Interviewer: The target is a HicB family antitoxin of a type II toxin-antitoxin system from Hyphomicrobiales.

Target sequence: MSDWTYGIAIGREGLDYVVSVRDLPEVVTSGSNLQEALDLAADAIEVAVAGRMDDDMALPRPSPLQEGEHAILLSAPIAAKASVYSAWKTAGLTKTELARRLNRNEAEIRRLLNPRHGTKLDQLDEAARALGGRLSVTFEEQ

Starting minibinder: MSEEERQRRILELLREYLEELEEAAEEVEREGLSEIEVPTEHPGLRVFVQPEGHMRVIKDGRPYTVVEKLRRR

The predicted pose of the binder on its target:
């Protein structure tokens, strides 16, 4: 599992806790307290990442955290999808070419790369290997 | 203009349409839609309401992902 940890900055503007995400400048969110702002930011980051995938956009890995930022990690399902999507974008293959590598049809590839479609983990791992990589999984103690 | 100023401006503009946004949010959930465009009168502003309090906004060609609990001020 790759590290999809986004750094966010939270500032105060009056009674609002305003969120800023350096690597996803399209994110707009704020909360009435710190925990709400963090919860909304986590939601917004996942929506923004999925939106980039929907729009066929580049999805670079997050920059290293800066001092004072909060760390927000993509959920495991979205992180796995983002990893395969990012590798696919970097490889420069068409969906048809990826389908050929996996001995699948293009519709299957569209679903695999669709952030809102549930894809089995073994299928994502197979795609990662066809793209010259691998998925790894880490369990972090809380 | 800084990113903070752009973000603040987006929220200010959205607050002008609170009733329309609330109605669209209810409709998108009720009808099972992926999104509903809310008409606006501001040049270059397009607003799409999605389920779960999400909004996709385009302002002057720039896309924004807005997650905000709409509140009257």
């Amino acid at each position: 599992m790759s590290d999809w940890t986004y750094g966010i900055a939270i500032g105060r503007e009056g009674l609002d806790y305003v969120v800023s995400v350096r690597d996803l400048p399209e994110v707009v969110t704020s909360g009435s307290n710190l925990q709400e702002a963090l919860d909304l930011a986590a939601d917004a980051i996942e929506v923004a990442v999925a939106g980039r995938m929907d729009d066929d956009m580049a999805l670079p890995r997050p920059s290293p955290l800066q001092e004072g930022e909060h760390a927000i990690l993509l959920s495991a399902p979205i992180a796995a999808k983002a990893s395969v999507y990012s590798a696919w974008k970097t490889a420069g293959l068409t969906k048809t070419e990826l389908a050929r590598r996996l001995n699948r049809n293009e519709a299957e590839i569209r679903r695999l790369l669709n952030p809102r479609h549930g894809t089995k983990l073994d299928q994502l791992d197979e795609a990662a290997r066809a793209l010259g990589g691998r998925l790894s999984v880490t369990f972090e103690e809380q | 203009m800084s990113e903070e100023e752009r973000q603040r401006r987006i929220l200010e503009l959205l607050r002008e349409y609170l009733e329309e946004l609330e109605e669209a949010a209810e409709e998108v959930e009720r009808e099972g839609l992926s999104e509903i465009e809310v008409p606006t009168e501001h040049p270059g502003l397009r607003v799409f309401v999605q389920p779960e309090g999400h909004m996709r906004v385009i302002k002057d060609g720039r896309p924004y992902t807005v997650v905000e609990k709409l509140r009257r001020r």

All structures here are modeled, so every effect on binding is a prediction rather than a measurement.

The first variant combines binder mutations Q7L, P63S and V67A. What happens?

Designer: Q7 hydrogen-bonds to the target's V27 backbone, and P63 grazes target E26. V67 makes backbone bonds with target V28 and T29 and rests against L40, D43 and A44. Computed binding falls sharply, and no reliable pose emerges. Alanine may underfill that patch, but the three effects can't be separated.

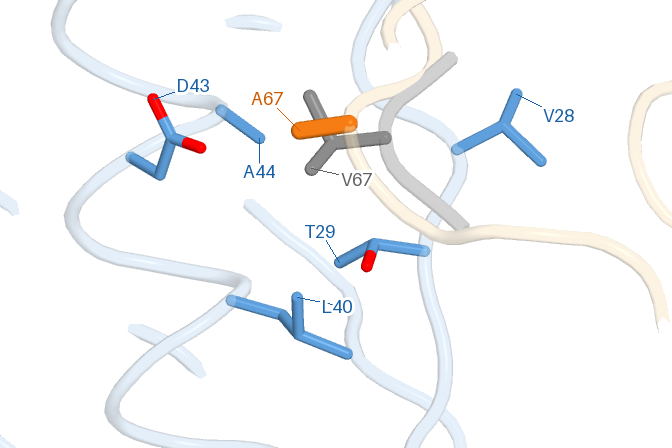
V67A laid onto the earlier pose, with the old side chain gray, the new one orange and target V28, T29, L40, D43 and A44 blue. These views use one predicted model apiece and draw its polar contacts as dashes; the text goes by what most predictions agree on, which may be fewer bonds.

Interviewer: What about E4K, in the binder's first helix?

Designer: E4 has no lasting contact with the target. The mutation is predicted to improve binding, so this becomes the working design. K4 only brushes target E13, and the likely benefit is replacing a negative charge near that glutamate.

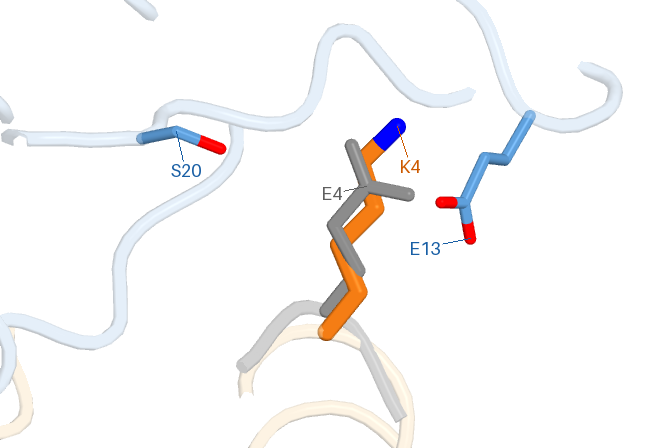
E4K with target E13 and S20.

Interviewer: And E3L, H54V and R73I together?

Designer: E3 grazes target P25, H54 hydrogen-bonds to target D43 and lies against V47, and R73 forms a salt bridge with target D16. The predicted loss is large. L3 meets P25 and V54 still reaches V47, but the hydrogen bond and salt bridge disappear, which probably outweighs that packing.

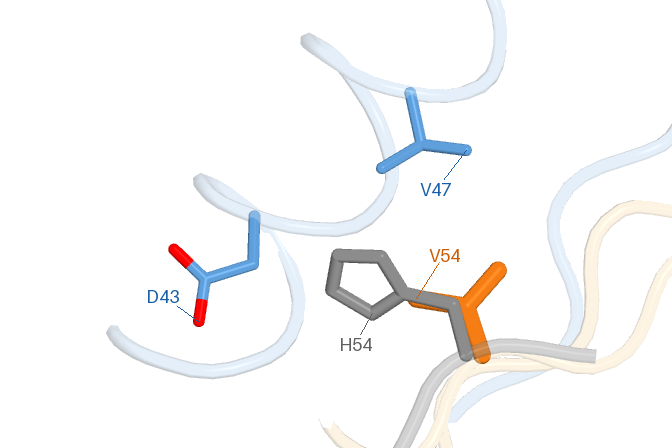
H54V with target D43 and V47.

Interviewer: How do Q7V, H54R and T65M fare?

Designer: Q7 bonds to target V27 and H54 to target D43. T65, in the binder's third strand, pairs backbones with target E26 and V28 and touches V47 and A48. This variant is expected to be a weaker binder. It sits differently, and none of the new residues holds a steady contact, perhaps because several anchors change at once.

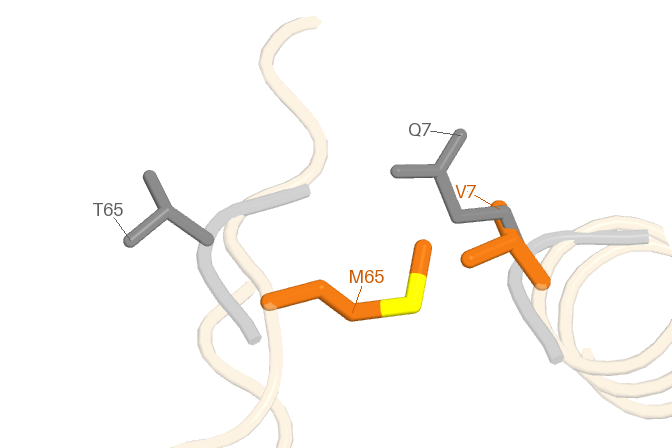
T65M and Q7V, with the old binder laid onto the new pose and no target residue near enough to draw.

Interviewer: What does H54K do alone?

Designer: From the second strand, H54 contacts target D43 and V47. Lysine is predicted to impair binding severely, leaving no dependable pose. Although a positive charge seems a natural partner for aspartate, the site may need the compact ring's ability to hydrogen-bond and pack at once.

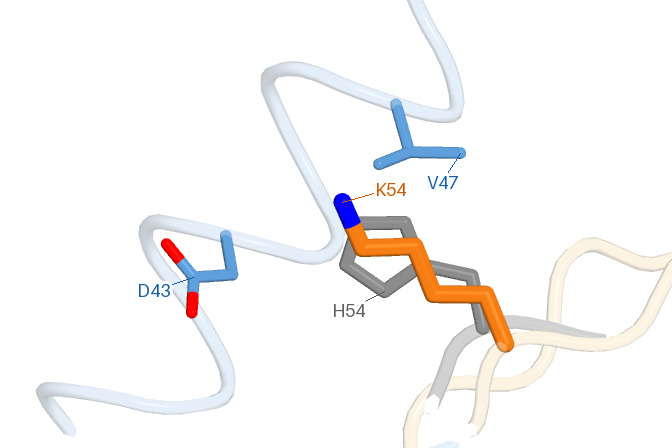
H54K with target D43 and V47.

Interviewer: Back in the helix, what about K4H?

Designer: K4 lightly touches target E13. Computed binding is essentially unchanged, so lysine stays. H4 hydrogen-bonds to E13 and contacts target V18. Since both replacements serve similarly, removing the original glutamate may be what counts.

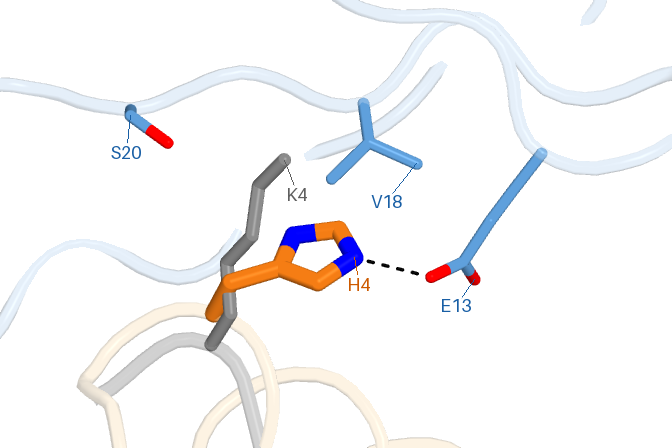
K4H with target E13, V18 and S20.

Interviewer: And Y64F, in the third strand?

Designer: Y64 lies against target E26 and V28. The prediction is neutral, and tyrosine is retained. Phenylalanine makes the same contacts, suggesting that the hydroxyl adds little.

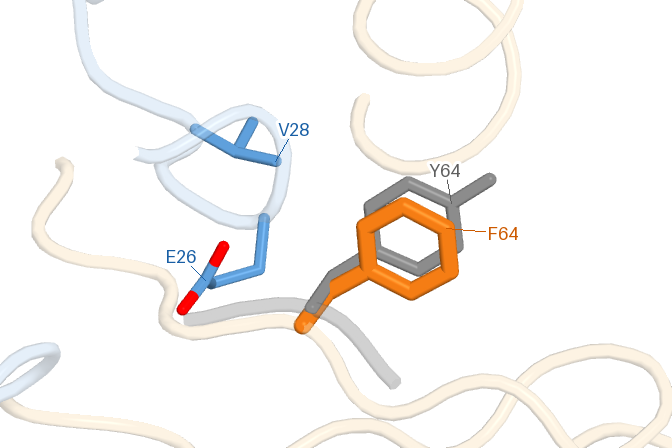
Y64F with target E26 and V28.

Interviewer: What comes of combining L21V, Q50L and H54K?

Designer: L21 has no stable target contact, Q50 skims target V47, and H54 bonds to target D43. The set is expected to hurt badly, and its placement is uncertain. H54K does that by itself, so it could account for the result.

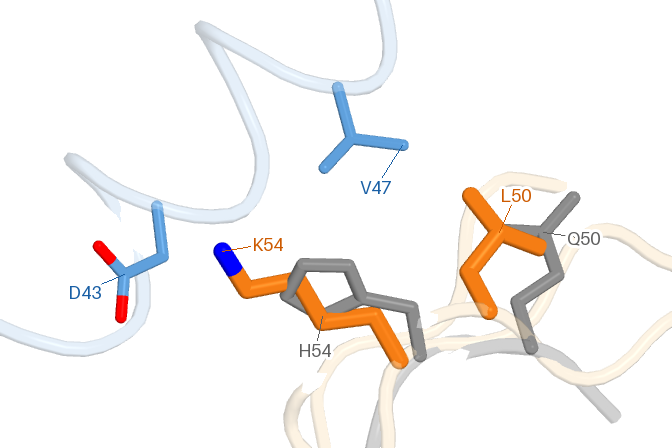
H54K and Q50L with target D43 and V47.

Interviewer: What about K69L, in the binder's tail?

Designer: K69 forms a salt bridge with target E36. Computed binding drops steeply, with no trustworthy pose. Leucine cannot pair with that charge, which may contribute, though without a pose the cause is unclear.

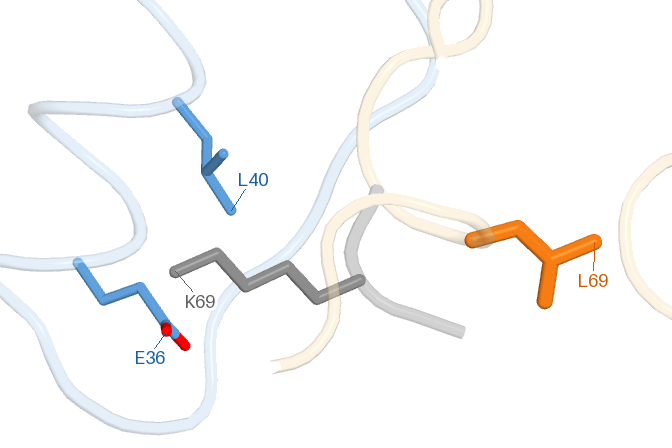
K69L with target E36 and L40.

Interviewer: How does V67L compare with the working design?

Designer: V67 nestles against L40, D43 and A44 on the target's helix. Leucine brings a large predicted loss, and no convincing complex forms. Its extra length may not fit while the binder's backbone stays paired with target V28.

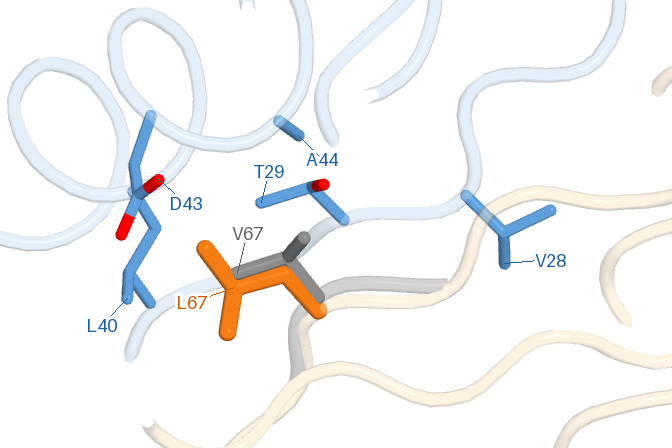
V67L with target V28, T29, L40, D43 and A44.

Interviewer: And V67Q?

Designer: This replaces the same valine against the target's helix. It is expected to be a far weaker binder, again without a reliable pose. Glutamine is longer and polar, whereas valine's compact, branched shape probably suits both the strand and the largely nonpolar patch.

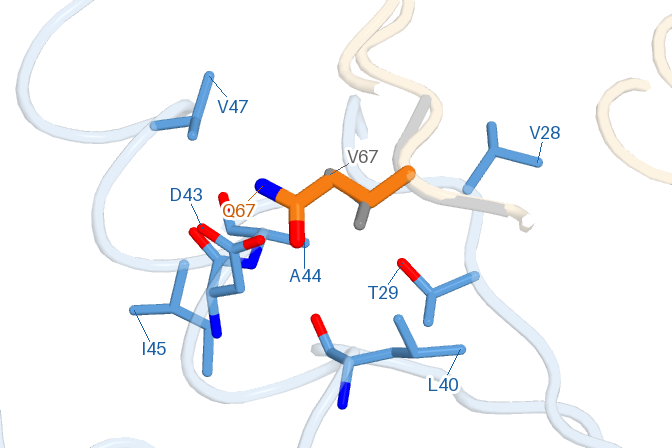
V67Q laid onto the earlier pose, with target residues including V28, L40, D43 and A44.

Interviewer: What happens with E3Q, Y64W and K69V?

Designer: E3 grazes target P25, Y64 covers target E26 and V28, and K69 pairs with target E36. Computed binding holds about level, so the working design stands. Q3 hydrogen-bonds to the P25 backbone and W64 keeps the ring contacts, while the salt bridge and binder E68's bonds to target S30 vanish. Gains may offset losses, or valine may be tolerated better than leucine at 69. Either way, that bridge appears dispensable in this combination.

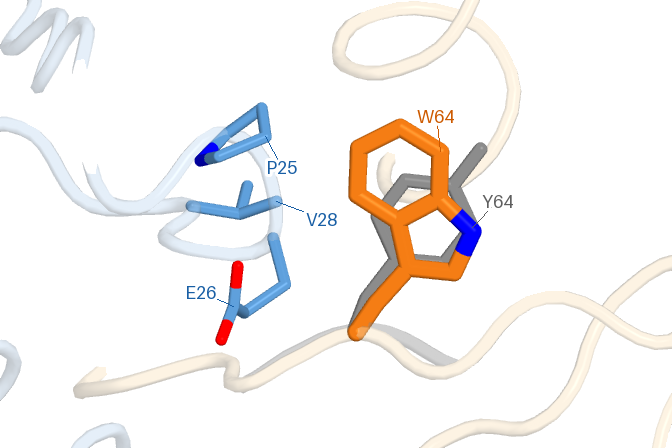
Y64W with target P25, E26 and V28.

Interviewer: What does T65I do?

Designer: T65 pairs backbones with target E26 and V28 and leans on V47 and A48. Isoleucine is predicted to impair binding. All those contacts persist, so they don't explain the result, though the larger side chain might crowd the site.

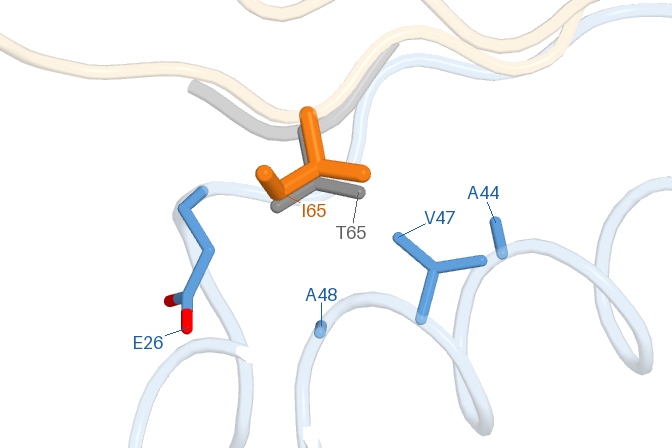
T65I with target E26, A44, V47 and A48.

Interviewer: And Q7K?

Designer: Q7 bonds to the target's V27 backbone and rests on V28. Computed binding goes up greatly, and K7 joins K4 in the working design. Lysine keeps both contacts and adds a hydrogen bond to the target's P25 backbone. Its charged tip probably suits the neighboring carbonyl oxygens better than an amide does.

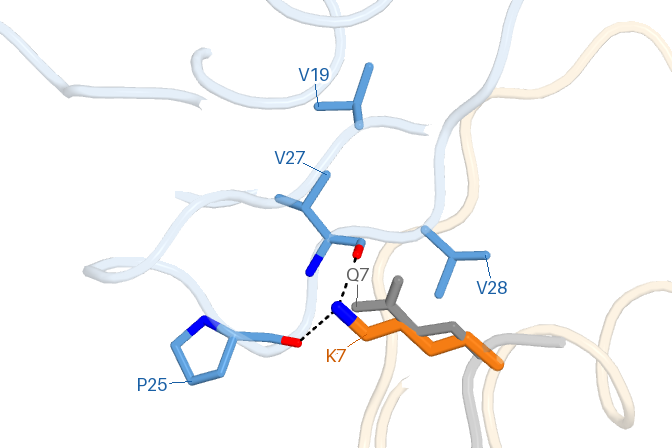
Q7K with target V19, P25, V27 and V28.

Interviewer: What about E68M, just past the third strand?

Designer: E68 hydrogen-bonds to both the backbone and side chain of target S30. The mutation is expected to hurt greatly. Methionine finds no steady contact, binder V67 loses target L40, and binder R73 loses target D16. The S30 bonds may help position the tail here.

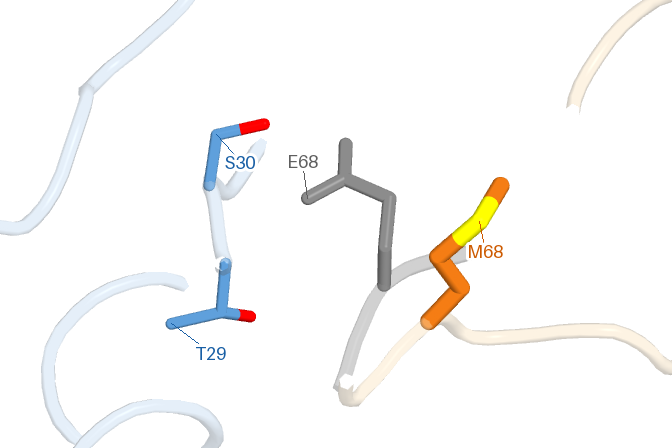
E68M with target T29 and S30.

Interviewer: How about V28L, at the binder's own position 28, with K59F and T65V?

Designer: Of the three, only T65 steadily contacts the target, at E26, V28, V47 and A48. There is a predicted gain, and all three enter the working design. V65 keeps those contacts and adds packing against target E26, while L28 and F59 stay off the interface. Valine may supply nonpolar surface without isoleucine's bulk, but the other two could act through the binder's fold, so none earns sole credit.

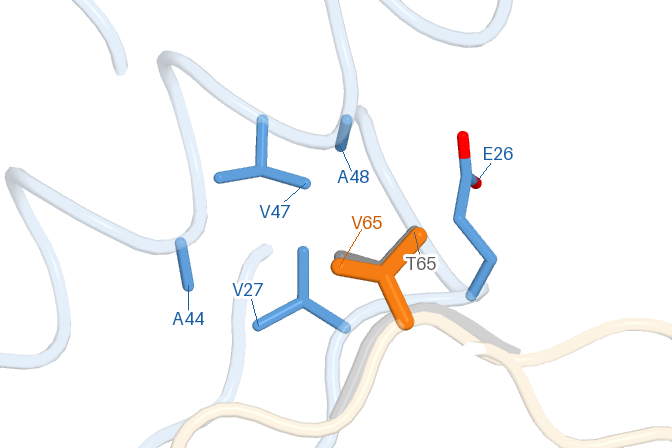
T65V with target E26, V27, A44, V47 and A48.

Interviewer: And E41S?

Designer: E41 sits in a binder loop with no persistent target contact. Predicted binding stays about the same, and the mutation isn't kept. Serine also makes no steady contact, which likely explains the indifference.

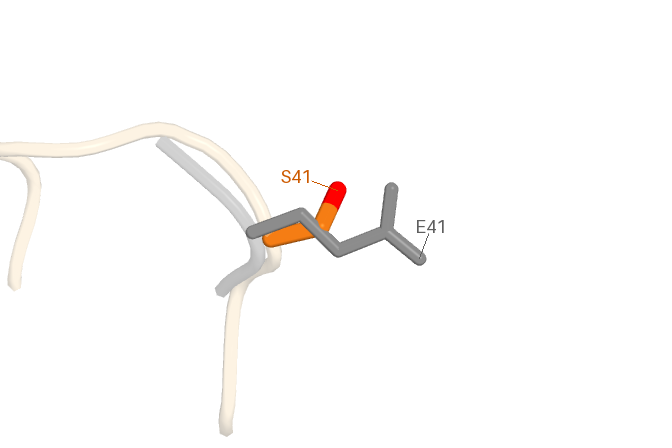
E41S, with no target residue near enough to draw.

Interviewer: Which design comes out best overall?

Designer: The one carrying E4K, Q7K, V28L, K59F and T65V. It is expected to be a far stronger binder than the start, and its interface is modeled with confidence.

Final sequence: MSEKERKRRILELLREYLEELEEAAEELEREGLSEIEVPTEHPGLRVFVQPEGHMRVIFDGRPYVVVEKLRRR

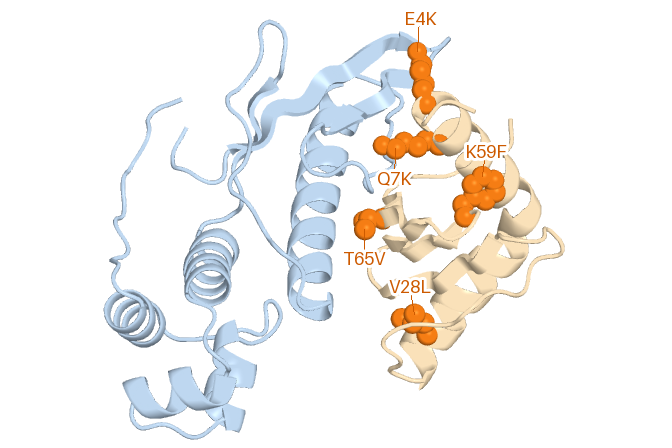
The final complex, with the target pale blue, the binder pale orange and side chains that differ from the start as orange spheres.

Interviewer: So what does this target want from a binder?

Designer: The predictions favor a strand whose positions 65 and 67 pair with the target's backbone at E26 and V28 and present compact, branched side chains to its helix. Valine fits both, while isoleucine at 65 and leucine or glutamine at 67 are disfavored. Binder position 64 accepts different aromatic rings, and joins L11 and V66 against target V28.

From the binder's helix, they favor lysine at 7 to bond with the backbone of target P25 and V27. Lysine or histidine is preferred over glutamate at 4, near target E13, which forms salt bridges with binder K4 and R8 in the final model.

They also favor keeping H54 against target D43 and V47, and E68 against target S30, with K69 and R73 facing target E36 and D16, although the evidence for those two bridges is less clean. The substitutions to avoid here are lysine at 54, despite its complementary charge, methionine at 68 and leucine at 69.